# Reading a nanobody interface on a DUF2019 protein

A methionine sits on a helical face of the DUF2019 domain-containing protein from Eubacteriales, with a phenylalanine one turn before it and a glutamate one turn after. This face is the target for our nanobody. Every structure and outcome here is computed, with binding judged from models of the complex and never measured.

Target sequence: MEQVQRLIEEFITACMRLQESEEAGDYKTTNLQYDKLKKIRANLRTIGKHAFEEIIPLISNENIYVRYNAAFSIIPIEPEKARNTLNEIANSRGIIAFTSKMTLQEWDNGNLKFD

Starting nanobody: EVQLVESGGGLVQAGGSLRLSCVASGILIYNRALAWYRQPPGNERDWVATIGDDPPHYADSVKGRFTVSRDNAKNTLYLQMNSLEPEDTATYYCWDLQNYIWGQGTLVTVSS

The predicted pose of the binder on its target:
């Protein structure tokens, strides 16, 4: 429980840093934060389904990068919620809207692979 | 660390051709969904092409003129751009959709 809470806090922090680095054009930091998010998802899966499901409420977070990464993460377990959230983000502005559009497009094309 | 590095951009006249490369390190590109996108000066990013396990998919604006391919031995993604038009002027990026890894881009300028 304590470990899961720490991982969720790290998830949120990584998303906020991701937004900062992406808006600054800092591709090195952006790539590092996406890698960190991948590792956080893997750790949550290792703990168990209940731990991974703690990502689900983050689709309602105030930060759009938190919402995007949460929606992406939960595609395998809550696909309808993920799609709705990704569509809302895709209708916004900036790089994250483009990223969300690409995620939806490649999901529909069968090109996304989930661990 | 996983890195994607684009190259092959430059100045070309309309009707010309260029071949862009995206060299991956830290991962194997085998069986990954990789994409090309572009950002025209002062405009939003546009999707160009994606290659995954299935045959490649292309944006309508480039279909028939651009070809995406990969060379697993060189761990490299290619974009062959033929019949280039001034509207193709943009910074071109490769992207690993599964790991969300972005390259730094390579500039293509197509003059009249």
């Amino acid at each position: 429980m304590e470990q899961v809470q720490r991982l969720i806090e790290e998830f949120i922090t990584a998303c906020m840093r991701l937004q900062e680095s992406e808006e600054a054009g800092d591709y090195k930091t952006t790539n590092l934060q996406y890698d960190k998010l991948k590792k956080i998802r893997a750790n949550l899966r290792t703990i168990g389904k209940h731990a991974f499901e703690e990502i689900i409420p983050l689709i309602s977070n105030e930060n759009i990068y938190v919402r995007y990464n949460a929606a992406f993460s939960i595609i395998p377990i809550e696909p309808e919620k993920a799609r709705n959230t990704l569509n809302e983000i895709a209708n916004s502005r900036g790089i994250i809207a483009f990223t969300s559009k690409m995620t939806l497009q490649e999901w529909d094309n069968g090109n996304l692979k989930f661990d | 660390e996983v890195q994607l590095v684009e190259s092959g951009g430059g100045l070309v006249q309309a009707g010309g051709s260029l071949r862009l490369s995206c060299v991956a390190s830290g991962i194997l590109i085998y069986n990954r969904a990789l994409a090309w996108y572009r950002q025209p000066p002062g405009n939003e990013r546009d999707w160009v092409a994606t290659i995954g396990d299935d045959p490649p998919h292309y944006a309508d604006s480039v279909k028939g003129r651009f070809t995406v391919s990969r060379d697993n031995a060189k761990n490299t993604l290619y974009l062959q751009m033929n019949s280039l038009e001034p509207e193709d002027t943009a910074t071109y990026y490769c992207w690993d959709l599964q790991n969300y890894i972005w390259g730094q881009g390579t500039l293509v300028t197509v003059s009249s």

Numbering runs sequentially along each chain, not by an antibody scheme. Each step makes substitutions in the running best, initially the starting nanobody, whose binding loops are CDR1, CDR2 and CDR3.

## Step 1: T50V/I101A

Problem: Does T50V/I101A retain less affinity than the running best?

Solution: Yes, it is predicted to retain less, and no reliable pose emerges. T50 in CDR2 hydrogen-bonds to target E106, which valine, lacking a hydroxyl, cannot do. I101 in CDR3 only grazes target N31. The lost hydroxyl is a plausible cause, though neither substitution is tested alone.

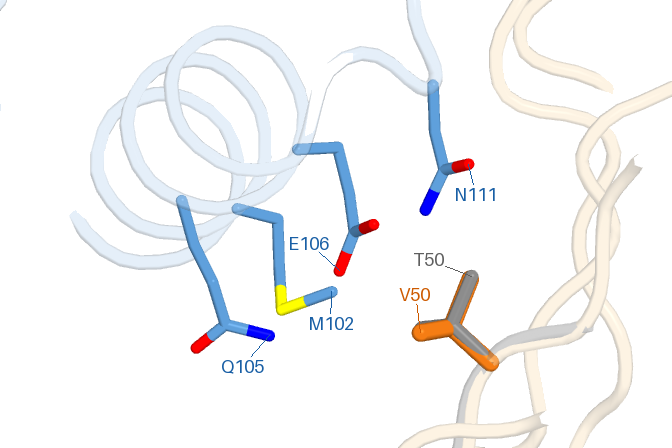
T50V laid onto the earlier pose near target M102 and E106, with the old side chain gray, the new one orange and target residues blue. These views use one predicted model apiece and draw its polar contacts as dashes; the text follows the consensus of the predictions, so the two can differ.

## Step 2: G52I/D53N/Y100W

Problem: Does G52I/D53N/Y100W affect binding?

Solution: It seems to: predicted binding weakens, and the pose is uncertain. In CDR2, isoleucine adds bulk beside target N111, and asparagine removes the charge behind D53's salt bridge to target K113. In CDR3, tryptophan replaces a tyrosine hydrogen-bonded to target Y68 and T103. Any of these could matter.

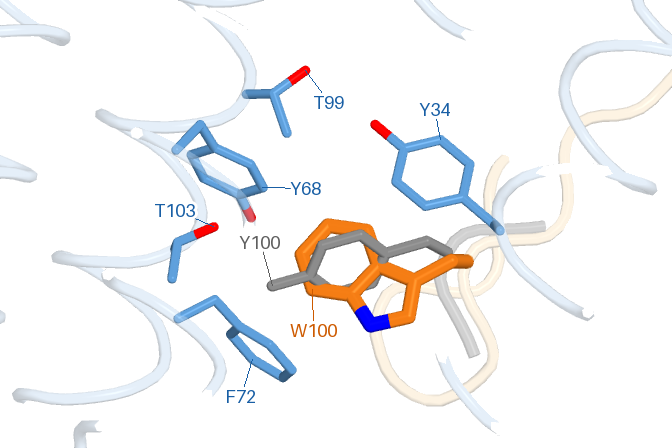
Y100W beside target Y34, Y68, F72 and T103.

## Step 3: N31S/A33G

Problem: Does N31S/A33G enhance binding?

Solution: No, it reduces predicted binding, leaving no dependable pose. In CDR1, N31 makes a backbone hydrogen bond to target K113, and A33 rests on target N111. Glycine removes that methyl group and may loosen the loop.

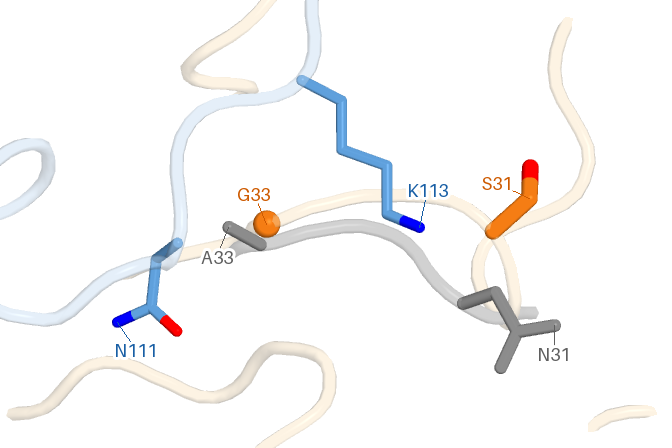
N31S and A33G near target N111 and K113.

## Step 4: G52R/D53P/I101Y

Problem: Were the nanobody to carry G52R/D53P/I101Y, how would it fare?

Solution: Likely worse than the running best, and the model cannot place it confidently. Proline removes the salt bridge to target K113 and constrains CDR2, while arginine and tyrosine enlarge residues that only brush target N111 and N31. Their effects cannot be separated.

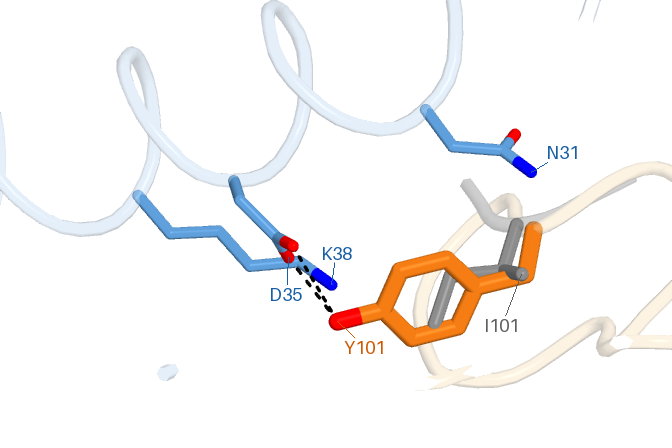
I101Y near target N31, D35 and K38.

## Step 5: Y100D

Problem: Is Y100D harmful or helpful to the complex?

Solution: Harmful, by prediction, with no convincing pose. Besides its hydrogen bonds, the nanobody's Y100 lies against target Y34, Y68 and F72. Aspartate is probably too short to cover these rings, and its charge is costly to bury.

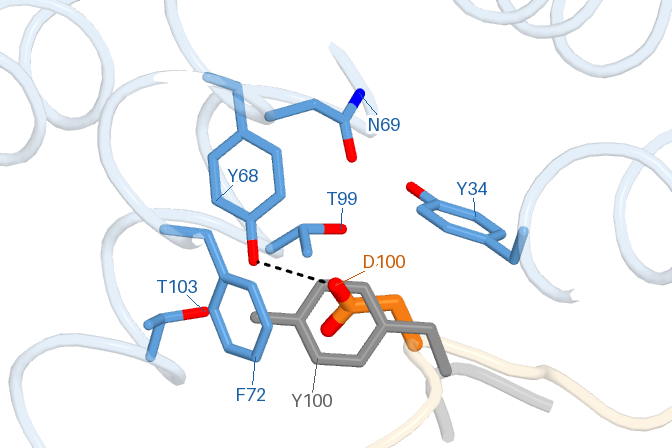
Y100D among target Y34, Y68 and F72.

## Step 6: A33W/G52A

Problem: Does A33W/G52A retain less affinity than the running best?

Solution: Yes, predicted affinity drops, and the pose is unresolved. Both original residues are small and lie by target N111. Tryptophan may crowd that spot, although alanine could also disturb a backbone shape that glycine permits.

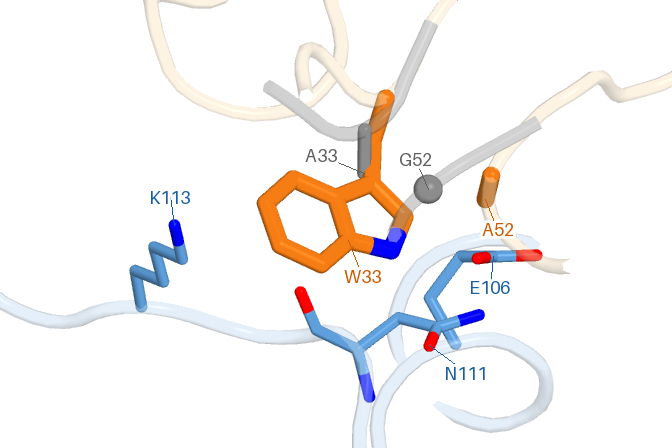
A33W and G52A near target E106, N111 and K113.

## Step 7: T50S/L97V

Problem: Does T50S/L97V affect binding?

Solution: It doesn't appear to; the prediction is about the same. Serine keeps the hydrogen bond to target E106 but loses threonine's packing. In CDR3, valine still touches E106 and also meets target L112. These conservative swaps preserve most contacts, and the starting design remains the running best.

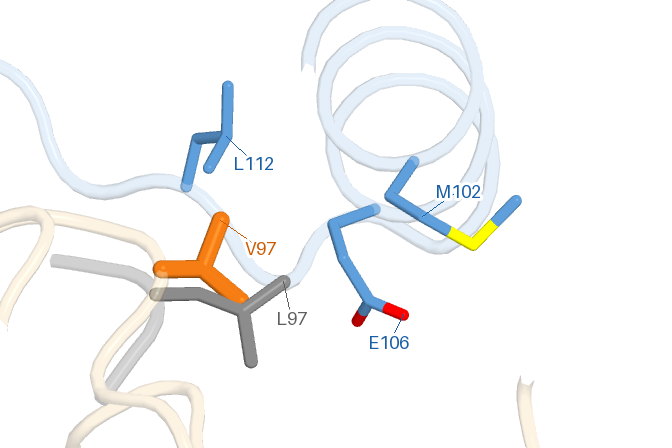
L97V near target M102, E106 and L112.

## Step 8: L28T

Problem: Does L28T enhance binding?

Solution: Yes, it enhances predicted binding and becomes the running best. Neither leucine nor threonine at this CDR1 position touches the target steadily, so contacts do not explain the gain. In this model, the nanobody's Y100 hydrogen-bonds to target E22 and T99 and rests on Y34 and T99.

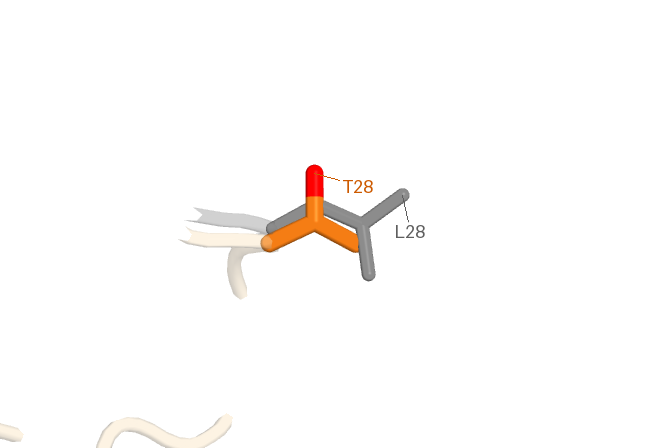
L28T, with no target residue close enough to draw.

## Step 9: N31Y/N99Q/Y100F

Problem: How would a nanobody carrying N31Y/N99Q/Y100F fare?

Solution: Likely worse than the running best. Y31 keeps the backbone hydrogen bond to target K113, and Q99 still hydrogen-bonds to target K38, adding some packing. F100 lies against target Y34, Y68 and F72 but loses the hydrogen bonds to E22 and T99. That loss may contribute, but it is not isolated.

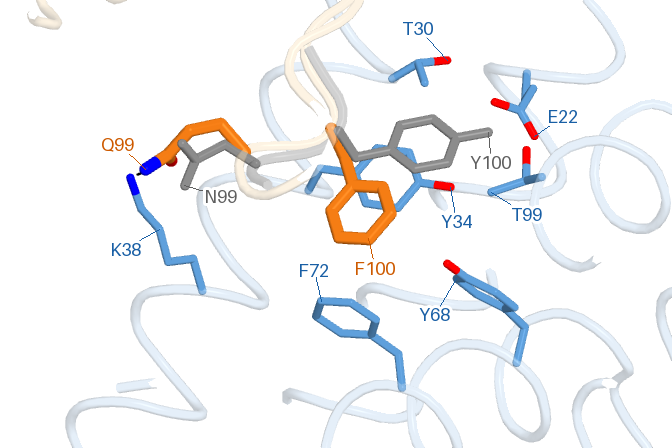
Y100F and N99Q near target E22, Y34, K38 and T99.

## Step 10: G52R

Problem: Is G52R alone harmful or helpful?

Solution: Harmful, in the model. Arginine lies against target N111 and hydrogen-bonds to its backbone, and the nanobody's N99 gains a backbone bond to target K38. However, the nanobody's N31, A33 and W47 lose contacts with target K113, N111 and Q105, respectively. In this pose, accommodating arginine seems to cost more than it returns.

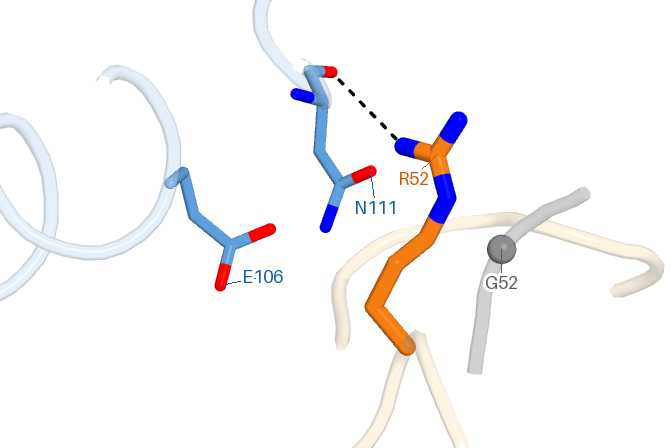
G52R beside target E106 and N111.

## Step 11: L97F

Problem: Does L97F retain less affinity than the running best?

Solution: Yes, it is expected to retain less, and no trustworthy pose appears. The nanobody's L97 sits against target E106. A larger, rigid ring may not fit there with the surrounding loops as they stand.

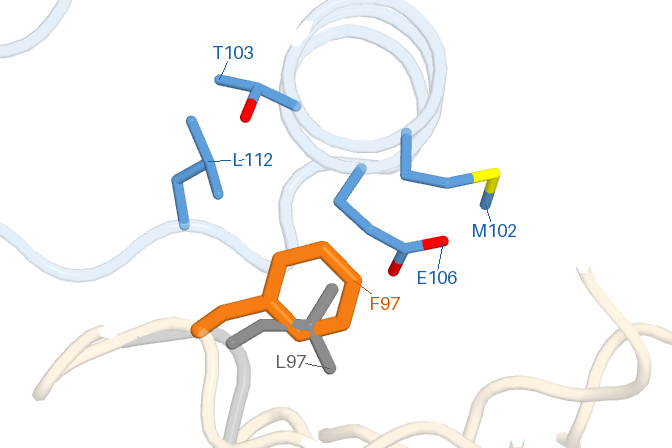
L97F near target M102, T103, E106 and L112.

## Step 12: N31D/H57N/Y100K

Problem: Does N31D/H57N/Y100K affect binding?

Solution: It doesn't appear to: predicted binding is about level, so the running best stays. D31 loses the bond to target K113, and N57 in CDR2 loses histidine's bonds to target E106 and N109. K100 gives up tyrosine's hydrogen bonds but lies along target Y34 and Y68, as lysine's long hydrocarbon stem allows.

The pose also shifts: the nanobody's A33 moves to target E106, R45 to I95 and W47 to F98. These new contacts may offset the losses.

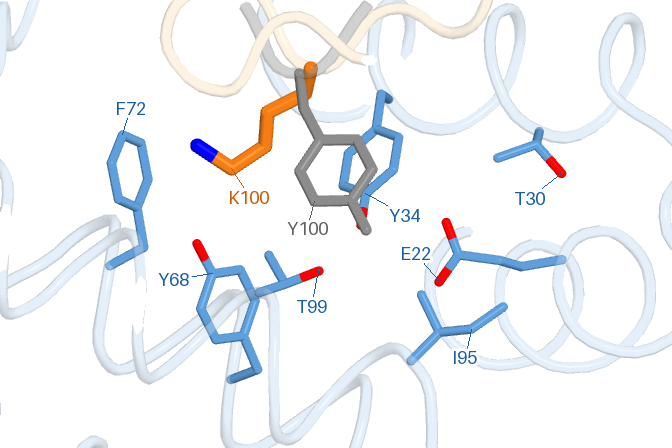
Y100K near target Y34, Y68 and T99.

## Step 13: Q98Y/Y100W

Problem: Does Q98Y/Y100W enhance binding?

Solution: No, predicted binding falls sharply, with no credible pose. Q98 in CDR3 touches target K113 and hydrogen-bonds to its backbone, while Y100 bonds to target E22 and T99. Two bulkier rings may disrupt both attachments. Both variants with W100 fare poorly, but neither isolates it.

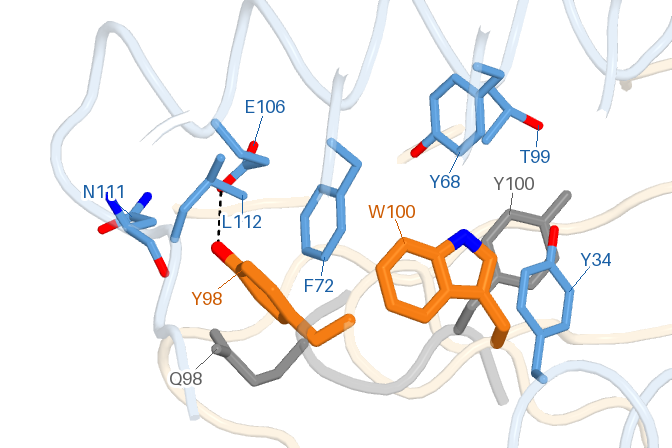
Q98Y and Y100W near target Y34, Y68, N111 and L112.

## Step 14: L97K

Problem: Were the nanobody to carry L97K, how would it fare?

Solution: Likely far worse than the running best, without a settled pose. Leucine's neighbor, target E106, might seem to invite a positive charge. But target M102 and L112 are also close, so the position probably prefers a hydrophobic side chain.

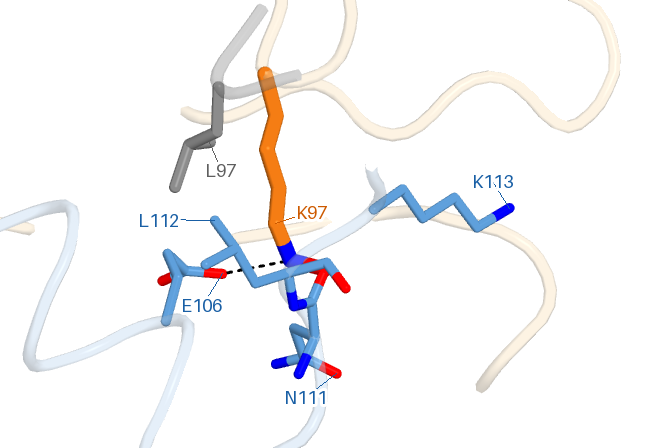
L97K near target E106, L112 and K113.

## Step 15: R32N/Q98D/Y100K

Problem: Is R32N/Q98D/Y100K harmful or helpful?

Solution: Very helpful, by prediction, and it becomes the running best. In CDR1, N32 hydrogen-bonds to target K113, where arginine had no steady contact. D98 trades glutamine's backbone bond for a salt bridge to that lysine, despite sitting near the like charge of target E106. K100 lies on target Y34 and Y68.

The pose shifts, bringing the nanobody's A33 onto target E106, A35 onto M102 and Y37 onto I95, while its N31 releases K113. Replacing a positive residue and adding a negative one plausibly suits K113, though no single substitution can claim the gain.

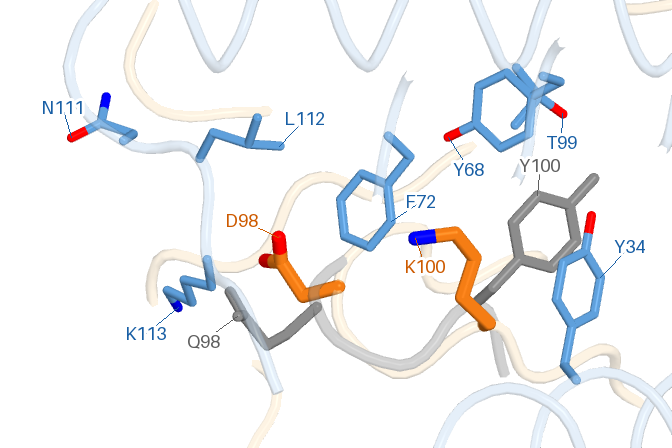
Q98D and Y100K near target K113, Y34 and Y68.

## Step 16: G52R/L97F

Problem: Does G52R/L97F retain less affinity than the running best?

Solution: No, it is predicted to hold more, and both substitutions carry forward. Where glycine had no steady contact, R52 forms a salt bridge with target E106 and touches N111, though it approaches the positive K113. L97 touched only target M102, whereas F97 spans M102, T103, E106 and L112. The nanobody's A35, Y37 and D53 each lose a contact.

Each substitution alone lowered predicted binding earlier. The shifted pose may now make room for them, or they may need each other.

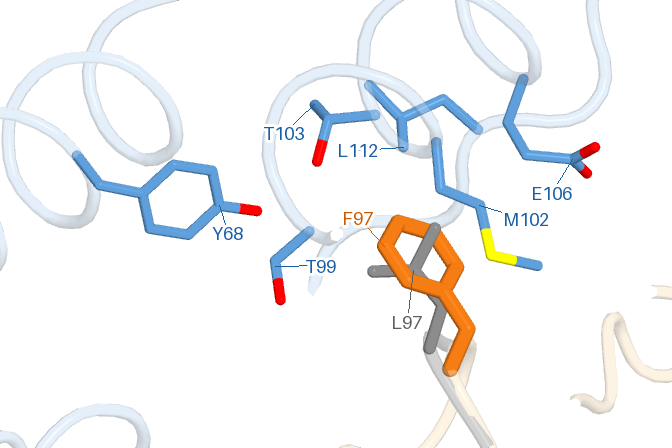
L97F among target M102, T103, E106 and L112.

## Step 17: D98N/K100F/I101S

Problem: Does D98N/K100F/I101S affect binding?

Solution: It seems to: modelled binding weakens. Neutral N98 loses the salt bridge to target K113. F100 adds target F72 to the existing Y34 contact, and S101, like isoleucine, only skims target N31. The framework's W102 also stops packing against target E22. The extra aromatic contact apparently cannot compensate.

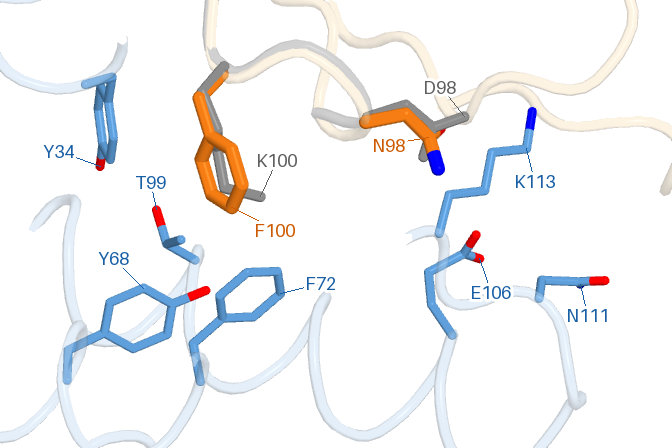
D98N and K100F near target K113, Y34 and F72.

## Step 18: D98N/N99Q

Problem: Does D98N/N99Q enhance binding?

Solution: No, it reduces predicted binding. Q99 keeps the backbone hydrogen bond to target K38, and K100 gains contact with target Y68, but N98 again gives up the salt bridge. That shared loss suggests attraction to target K113 outweighs repulsion from E106, although D98N is never tested alone.

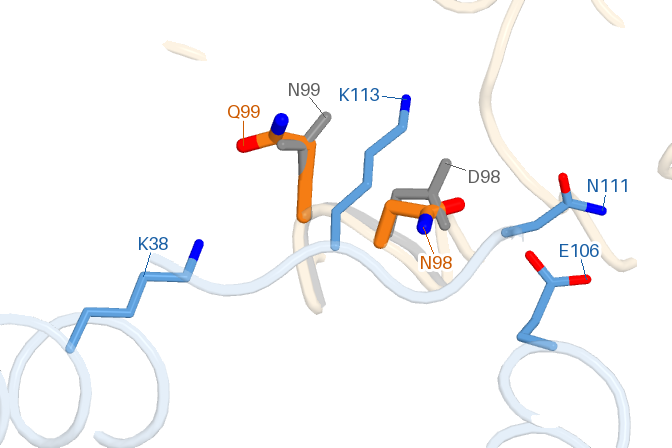
D98N and N99Q near target K38, E106 and K113.

## Step 19: R52L/N99D

Problem: How would a nanobody carrying R52L/N99D fare?

Solution: Likely worse than the running best. Leucine hardly reaches target E106, losing arginine's salt bridge and its contact with N111. D99 keeps the backbone bond to target K38, and the nanobody's N31 regains its bond to K113. The missing salt bridge is the likelier cause, though not isolated.

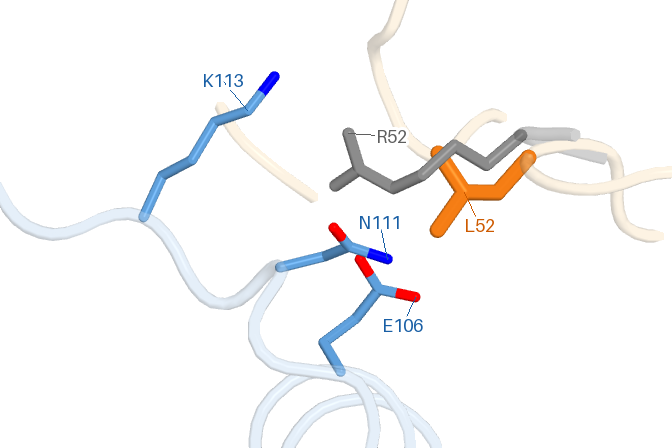
R52L near target E106, N111 and K113.

## The overall best

The best design comes from step 16 and carries L28T/R32N/G52R/L97F/Q98D/Y100K. Its predicted binding is far better than the start's, and its interface is modelled confidently.

Final nanobody: EVQLVESGGGLVQAGGSLRLSCVASGITIYNNALAWYRQPPGNERDWVATIRDDPPHYADSVKGRFTVSRDNAKNTLYLQMNSLEPEDTATYYCWDFDNKIWGQGTLVTVSS

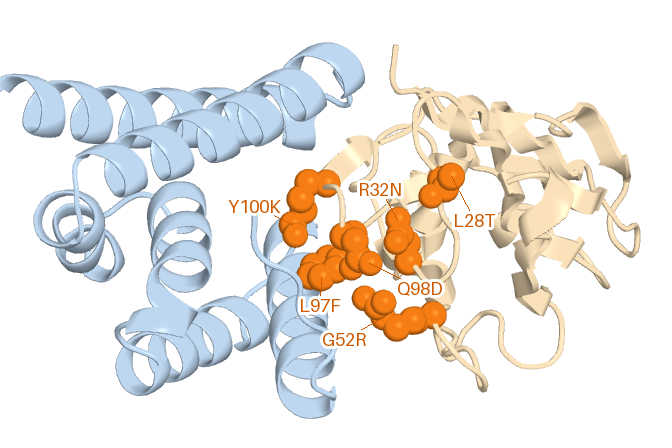
The final complex, with the target pale blue, the nanobody pale orange and side chains that differ from the start as orange spheres.

## What this target wants

The predictions favor complementary charges around a hydrophobic contact. Target K113 takes an acidic side chain at nanobody position 98 and a neutral hydrogen-bonding one at 32. In the final pose, target E106 pairs with arginine at 52, while phenylalanine at 97 covers target M102, T103 and L112. Position 100 suits a side chain long enough to lie along target Y34, here lysine, and position 99 holds target K38 through a backbone hydrogen bond. Threonine at 28 is favored without any steady contact.

The framework supplies much of the rest. Its Y37 and W47 meet target F98, E44 pairs with target R93, and W102 contacts target E22, T30, N31 and I95.

The predictions disfavor lysine at 97 and aspartate at 100. Less certainly, they disfavor tryptophan at 33 or 100 and removing the charges at 52 and 98. They also caution against judging a side chain apart from its surroundings: R52 and F97 are favored only together, in the shifted pose.